User: What is the target?

Model: It is a portion of mouse Fgd5, or FYVE, RhoGEF and PH domain-containing protein 5. The site is a mostly helical surface bordered by loops.

User: The target sequence is: RALVIAQELLSSEKAYVQMLQHLSLDFHGAVLRALENVEQEGREPLAQEELRQGLRELPAICDLHQGILESLEQRLGDCGEGQPQVADIFLAREQEFEHHAAHILQFDRYLGLLAESCLLSPRLATTVREFEQSSQGGGQSMKHRMLRVVQRLFQYQVLLTDYLNNLCPDSAEYDNTQSALTLISKVTDRANES

The starting nanobody is: QLQLVETGGGLVKPGGSLRLSCVVSGFTFSKYWMAWVRQAPGKELEWVSSISSGGSYTYYEDSVKGRFTISTDNAKNTLYLQMSSLKPEDTAVYYCARESIYDRTLDEYFDHWGQGTQVTVSS

Computed backbone of the complex, before any changes:
Amino acid sequence: RALVIAQELLSSEKAYVQMLQHLSLDFHGAVLRALENVEQEGREPLAQEELRQGLRELPAICDLHQGILESLEQRLGDCGEGQPQVADIFLAREQEFEHHAAHILQFDRYLGLLAESCLLSPRLATTVREFEQSSQGGGQSMKHRMLRVVQRLFQYQVLLTDYLNNLCPDSAEYDNTQSALTLISKVTDRANES
Amino acid sequence: QLQLVETGGGLVKPGGSLRLSCVVSGFTFSKYWMAWVRQAPGKELEWVSSISSGGSYTYYEDSVKGRFTISTDNAKNTLYLQMSSLKPEDTAVYYCARESIYDRTLDEYFDHWGQGTQVTVSS
Repeated sequence: RALVIAQELLSSEKAYVQMLQHLSLDFHGAVLRALENVEQEGREPLAQEELRQGLRELPAICDLHQGILESLEQRLGDCGEGQPQVADIFLAREQEFEHHAAHILQFDRYLGLLAESCLLSPRLATTVREFEQSSQGGGQSMKHRMLRVVQRLFQYQVLLTDYLNNLCPDSAEYDNTQSALTLISKVTDRANES
Repeated sequence: QLQLVETGGGLVKPGGSLRLSCVVSGFTFSKYWMAWVRQAPGKELEWVSSISSGGSYTYYEDSVKGRFTISTDNAKNTLYLQMSSLKPEDTAVYYCARESIYDRTLDEYFDHWGQGTQVTVSS
């Protein structure tokens, strides 16, 4: 039962990384190019620099989750019918998760800056609309897509809770999973402080 | 059997209010994020609002922020959308949706949908 839940963690992480790669590699580059044109038009340089800085955090989030995915693939590829050991994958990345939370706290601000920049630049507005309307974009707003980053932290809590409930309480993996849940809960709460 | 049933739509004048309800069954409400999504005539689906599992955090599309309030009543397994200061632009079919725990494709952020309820805002 614990192995089934660990496999669900792996498969959902794979799908999530694909979403992040689309967001980080395709959208991020298009927005940055459009912002260069806004600067040529003499718009608010400070607001644009702040947006640019926020967009640089998407690659870091993608790298974090790519590392988690690779570790999950390795661990579960080697795990036969034995007990899985995946909790330390999260514990090893505590500082990266803290950085992730800090980015999420600025999320609404960055989307507001993007919306303001779109009012000043028809080219940027077109870029954002085209991305939102693409088949890879799925027809959802940019705000809802970025909200998926926050949702993943909640999904980890659900998955790790179910995982914990299927572990032997005397095992080291049980203790490590409790610690991972504490870490993720802390990060999730910090990401949603207002 | 998983069901989501919306009610509360109708015709209302600009500036008016409506409360939409979505009664759910067949899953643990506290495990999932829930959302309201709307589709105006001739337009694509538009995410309106989401509420986190357990109900602690709410999120809104900018065009409805300050006017709409998403909430839950876990004892009744019911999701609500309180809409106020309604504008003609809010005219749409409103769907209750369960957000997927997993991103299976870029097009499948929601894994279960209600039938929708019509909201019409006109003079």

How do they meet?

Model: All structures and binding effects here come from prediction, not from experiment. Numbering runs sequentially along each chain, with no antibody scheme. Binder W33 rests on target L147, V150, Q151 and F154, while binder E99 engages target H144, R148 and Q151.

User: Binder K31 touches target V158 and pairs with D162, and binder S50 grazes target H144 and L147. Suppose K31R and S50T are present. Is binding poorer?

Model: No, it is predicted to be about as good, so the start remains the reference, our best design so far. R31 pairs with target E193 instead, and T50 meets target L147. Trading one salt bridge for another may gain little.

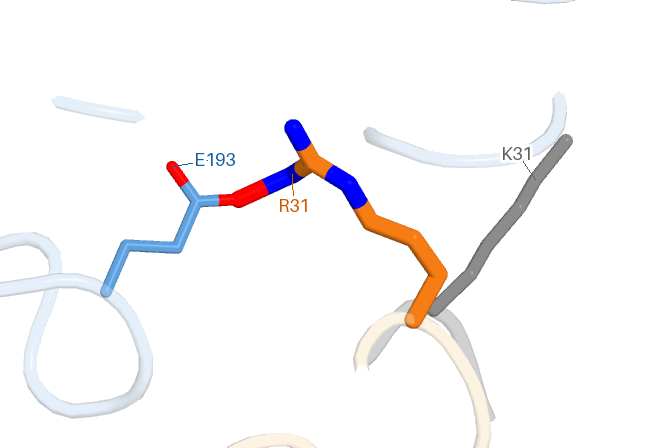
K31R near target E193, with the old binder overlaid on the new pose, the old side chain gray, the new one orange and target residues blue. Here and below, any dashes link polar atoms that lie close in one sampled model; only those that persist from model to model count as bonds in the text.

User: In CDR2, Y57 lies against target F154 and N192. Where does a K31R, Y57H variant land relative to the reference?

Model: Above it in the predictions, and it becomes the reference. R31 keeps the bridge to target D162, while H57 only brushes target A191 and N192. Binder Y109 gains a backbone hydrogen bond to target R148, but the contacts don't clearly explain the improvement.

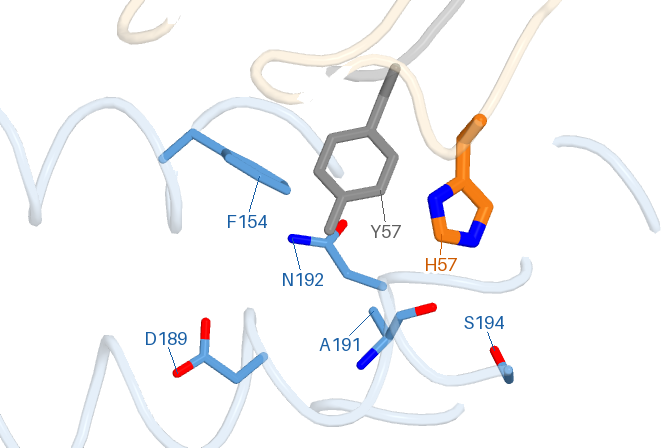
Y57H beside target F154, A191 and N192.

User: H57 makes only those light contacts, and CDR3's I101 touches target Q155 and V158. Are H57Y and I101F bad news for binding?

Model: No, the prediction is good news, and both carry forward. Y57 regains its packing and hydrogen-bonds to target D189. F101 adds target L159 and a backbone hydrogen bond to Q155. Fuller hydrophobic coverage may help, though neither mutation is tested alone.

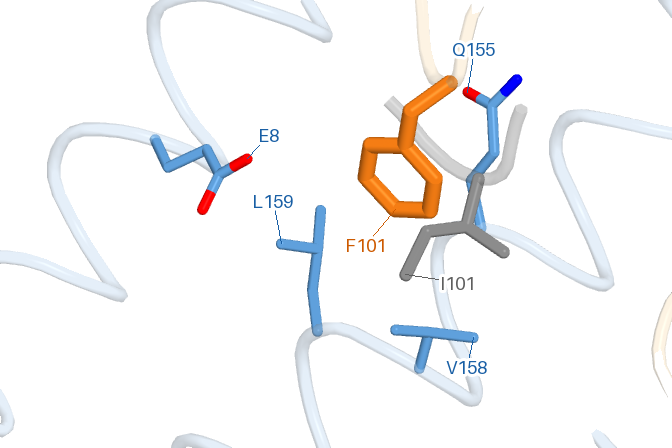
I101F beside target Q155, V158 and L159.

User: F101 covers that patch, while binder D107 skims the target's S135 to G138 loop. Would I regret ordering F101I with D107P?

Model: Probably; predicted binding gets far worse, so the reference stays. I101 still covers the patch but lacks the backbone bond, P107 has no lasting contact, and the binder shifts. Proline may constrain CDR3 unfavorably.

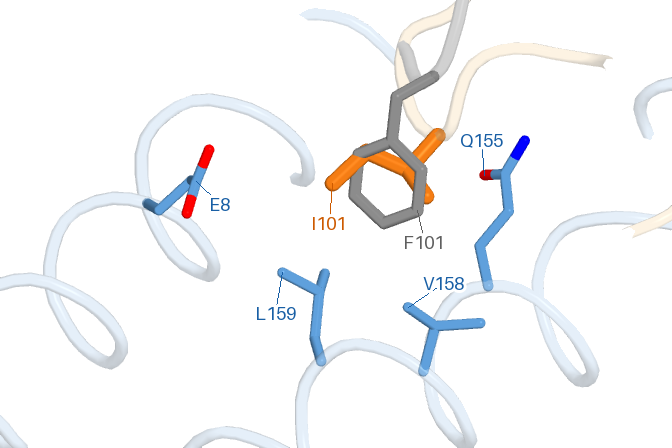
F101I with target E8, Q155, V158 and L159.

User: Binder G54 has no stable target contact. Suppose G54S accompanies F101I instead. Is this a poorer binder?

Model: Yes, it is predicted to be poorer, and is dropped. S54 finds no partner, I101 again lacks the backbone bond, and binder R31 loses target V158 and D162. Losing either the ring or glycine's flexibility could be responsible.

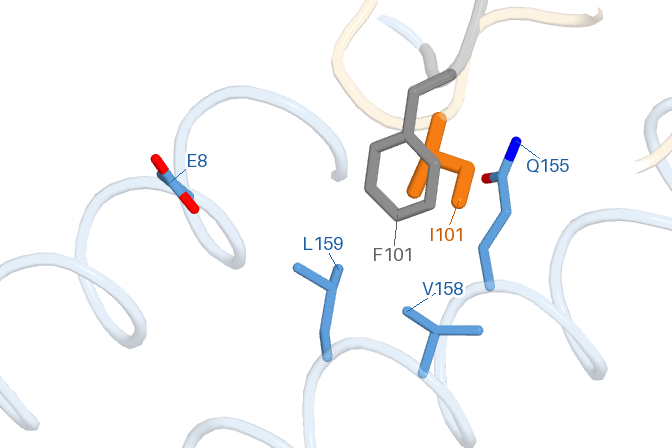
F101I against target Q155, V158 and L159.

User: Binder E108 lightly touches target R148. Where does F101I land when combined with D107S and E108P?

Model: Below the reference, by prediction. S107 hydrogen-bonds to target Q136, which P108 grazes, but I101 holds only target Q155. Binder R31 and E99 lose their salt bridges, which may outweigh the gains. All three F101I variants fall behind, though none isolates that mutation.

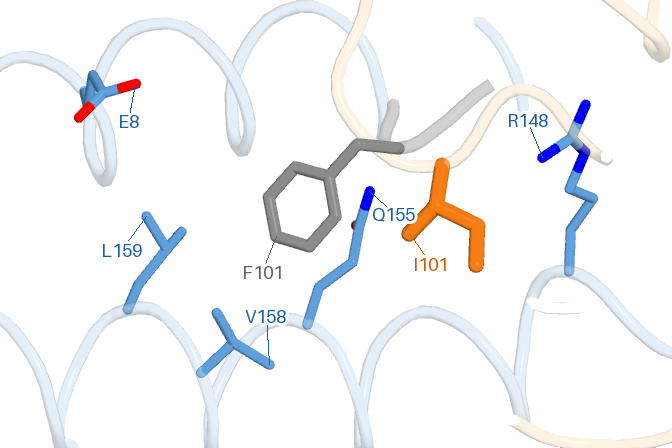
F101I with target R148, Q155, V158 and L159.

User: Binder D103 pairs with target R148, binder L106 touches target M19 and Q136, and Y57 holds target F154, D189 and N192. Are Y57H, D103M and L106E bad news?

Model: No, they are good news for predicted binding, giving a new reference. H57 keeps the packing and hydrogen-bonds to target T188 and N192. M103 nestles against target Y16, M19, R148 and Q151, while E106 only grazes target Q136. Methionine's packing may repay the lost salt bridge, but the credit cannot be divided.

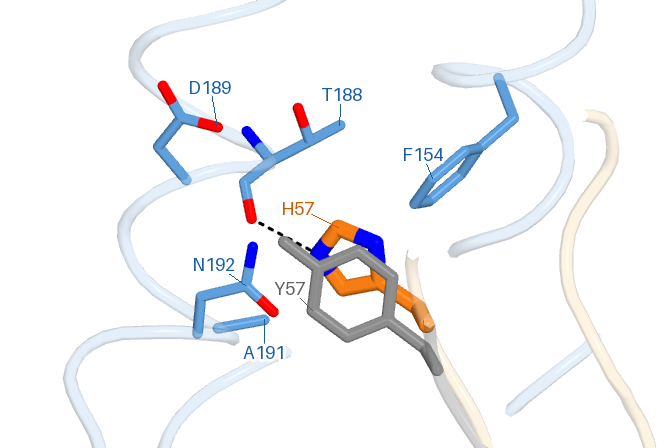
Y57H among target F154, T188 and N192.

User: Besides those H57 contacts, R31 pairs with target D162, and E99 holds target H144, R148 and Q151. Would I regret ordering R31Y, H57W and E99D?

Model: Probably; computed binding is far worse, and none is kept. The binder moves, Y31 has no stable contact, and D99 loses target H144. W57 spreads over target L105, V150, F154, A191 and N192. Its bulk may displace the binder, or aspartate may be too short.

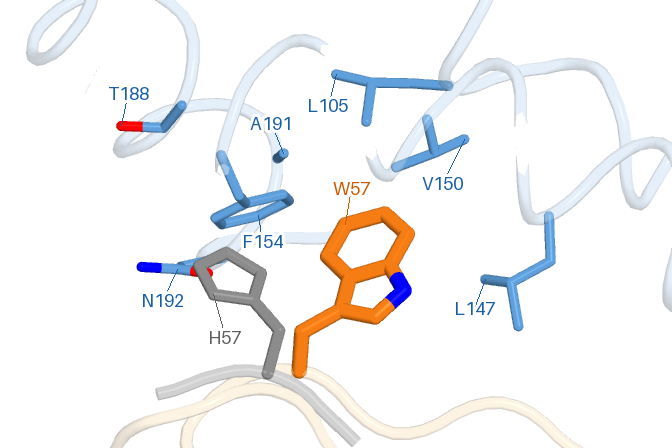
H57W among target L105, V150, F154 and N192.

User: Binder Y109 lies along target Q140, H144 and R145, hydrogen-bonding to the last, and S50 still skims target H144 and L147. Suppose S50V and Y109H are present. Does binding suffer?

Model: Yes, it is expected to, so the reference stands. V50 grazes target L147, and H109 retains only target H144. The binder shifts and its W47 loses target H144 and L147, suggesting a less well seated framework.

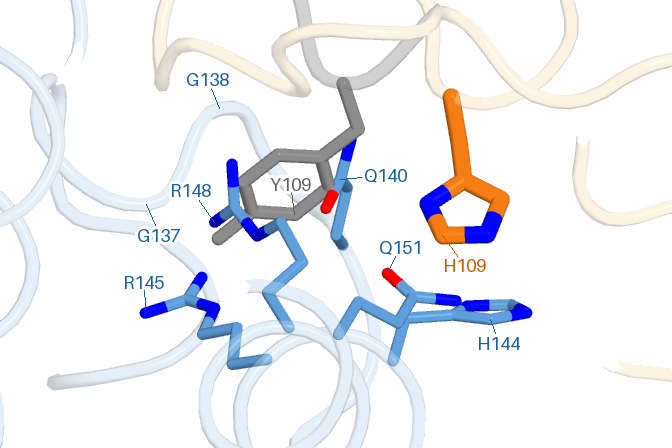
Y109H near target Q140, H144, R145 and R148.

User: Binder S53 brushes target F154 and V158, F101 covers target Q155 and L159, and D107 grazes target Q136. Where does the S53P, F101V, D107Y variant land?

Model: Slightly above the reference in the predictions, replacing it. In a shifted pose, P53 meets target F154, V101 touches target Q155, V158 and L159, and Y107 makes only glancing contacts. New packing may just offset losses that include R31's salt bridge. Position 101 apparently needs no ring in this setting.

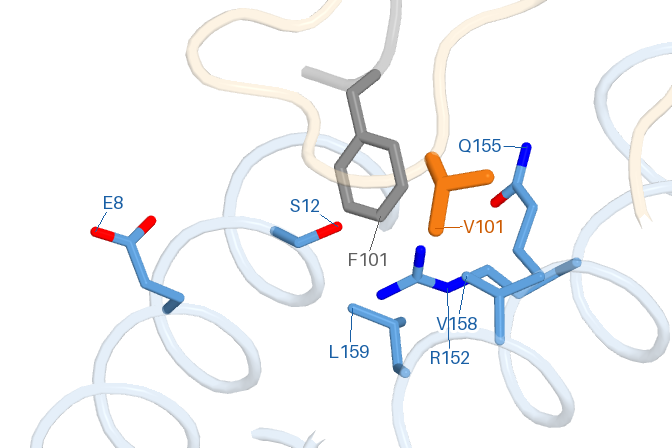
F101V with target S12, Q155, V158 and L159.

User: Binder T105 and E108 barely reach target A15 and R148, respectively. Are T105S and E108D bad news?

Model: Neither good nor bad for predicted binding, so the reference stays. Both contacts remain faint, as seems reasonable for conservative changes at the periphery.

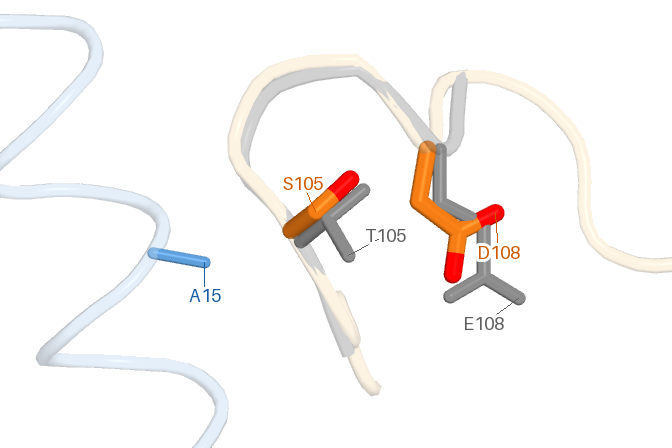
E108D and T105S, with target A15.

User: R31 now only skims target V158 and T161. Would I regret ordering R31L?

Model: Not really; modelled binding is about unchanged, and the reference keeps R31. L31 just brushes target V158. With the salt bridge already gone, the charge probably contributes little.

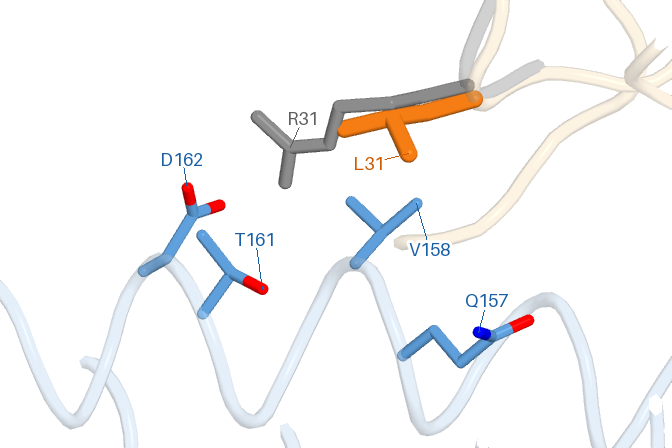
R31L near target V158, T161 and D162.

User: Y109 now lies against target Q140, H144, R145 and R148. Suppose Y109N is present. Is the binder poorer?

Model: No, it is predicted to be better, and becomes the reference. N109 keeps the contact with target H144 and the backbone bond to R148, adding hydrogen bonds to Q140 and R148. A compact amide seems to fit this polar patch better than a ring.

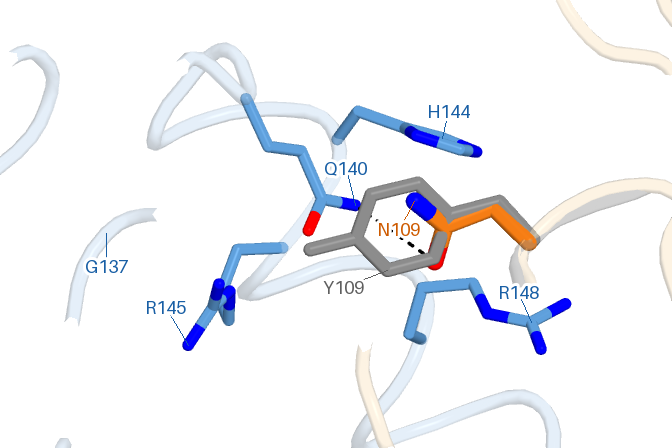
Y109N among target Q140, H144 and R148.

User: CDR1's W33 rests on target L147, Q151 and F154. Where does W33L land?

Model: Far below the reference in predicted binding. L33 reaches only target Q151, so tryptophan's broad ring is probably needed to span the two hydrophobic residues.

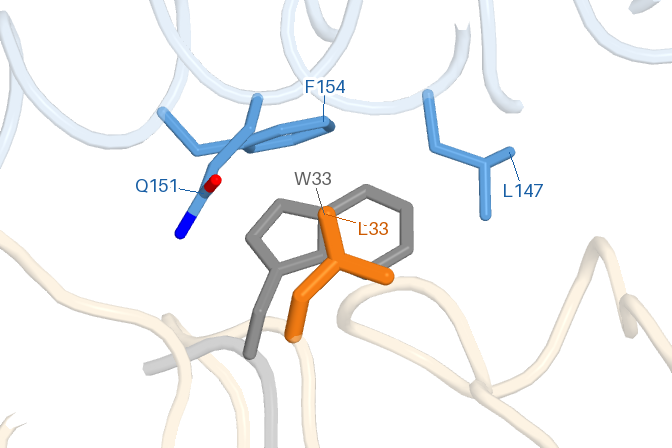
W33L facing target L147, Q151 and F154.

User: S50 still makes only light contact with target H144 and L147. Is S50Y bad news?

Model: Yes, predicted binding is far worse, so serine stays. Y50 presses on both residues and hydrogen-bonds to H144, but binder W47 loses target K143 and H144, and binder Y60 loses its bond to K143. The large ring probably crowds the framework away.

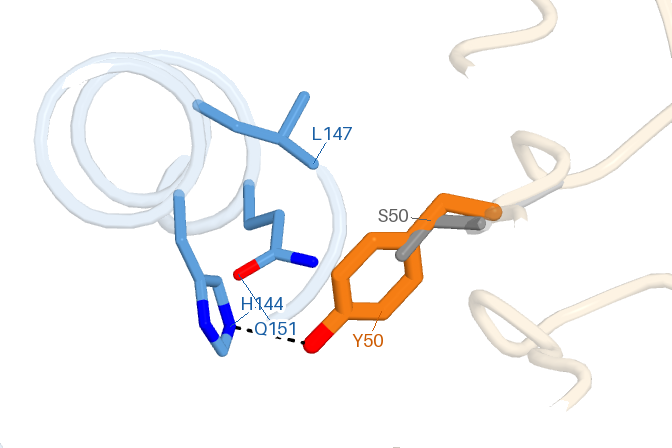
S50Y beside target H144, L147 and Q151.

User: Which design is best overall?

Model: The Y109N variant, predicted to bind far better than the start, with a confidently modelled interface. It carries K31R, S53P, Y57H, F101V (originally isoleucine), D103M, L106E, D107Y and Y109N.

Its sequence is: QLQLVETGGGLVKPGGSLRLSCVVSGFTFSRYWMAWVRQAPGKELEWVSSISPGGSHTYYEDSVKGRFTISTDNAKNTLYLQMSSLKPEDTAVYYCARESVYMRTEYENFDHWGQGTQVTVSS

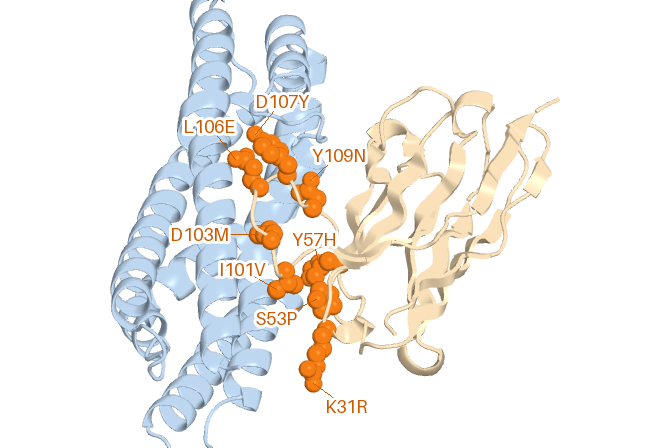
The final complex, with the target pale blue, the binder pale orange and side chains that differ from the start as orange spheres.

User: What does this target want from a binder?

Model: The predictions favor a broad aromatic at binder position 33 against target L147 and F154, and a compact amide at 109 beside target Q140 and R148. Single mutations support both. Less directly, they favor glutamate at binder 99 for target H144, R148 and Q151, a hydrophobic residue at 101 for target V158 and L159, and methionine at 103. In CDR2, proline at 53 and histidine at 57 accompany gains near target F154 and N192.

They also favor a small residue at binder 50, leaving framework W47 and Y60 seated around target K143. Binder positions 31, 105 and 108 appear more tolerant. Avoid shrinking W33 or adding bulk at 50, and be wary of CDR3 prolines at 107 and 108. Extra contacts at one position can cost more at its neighbors.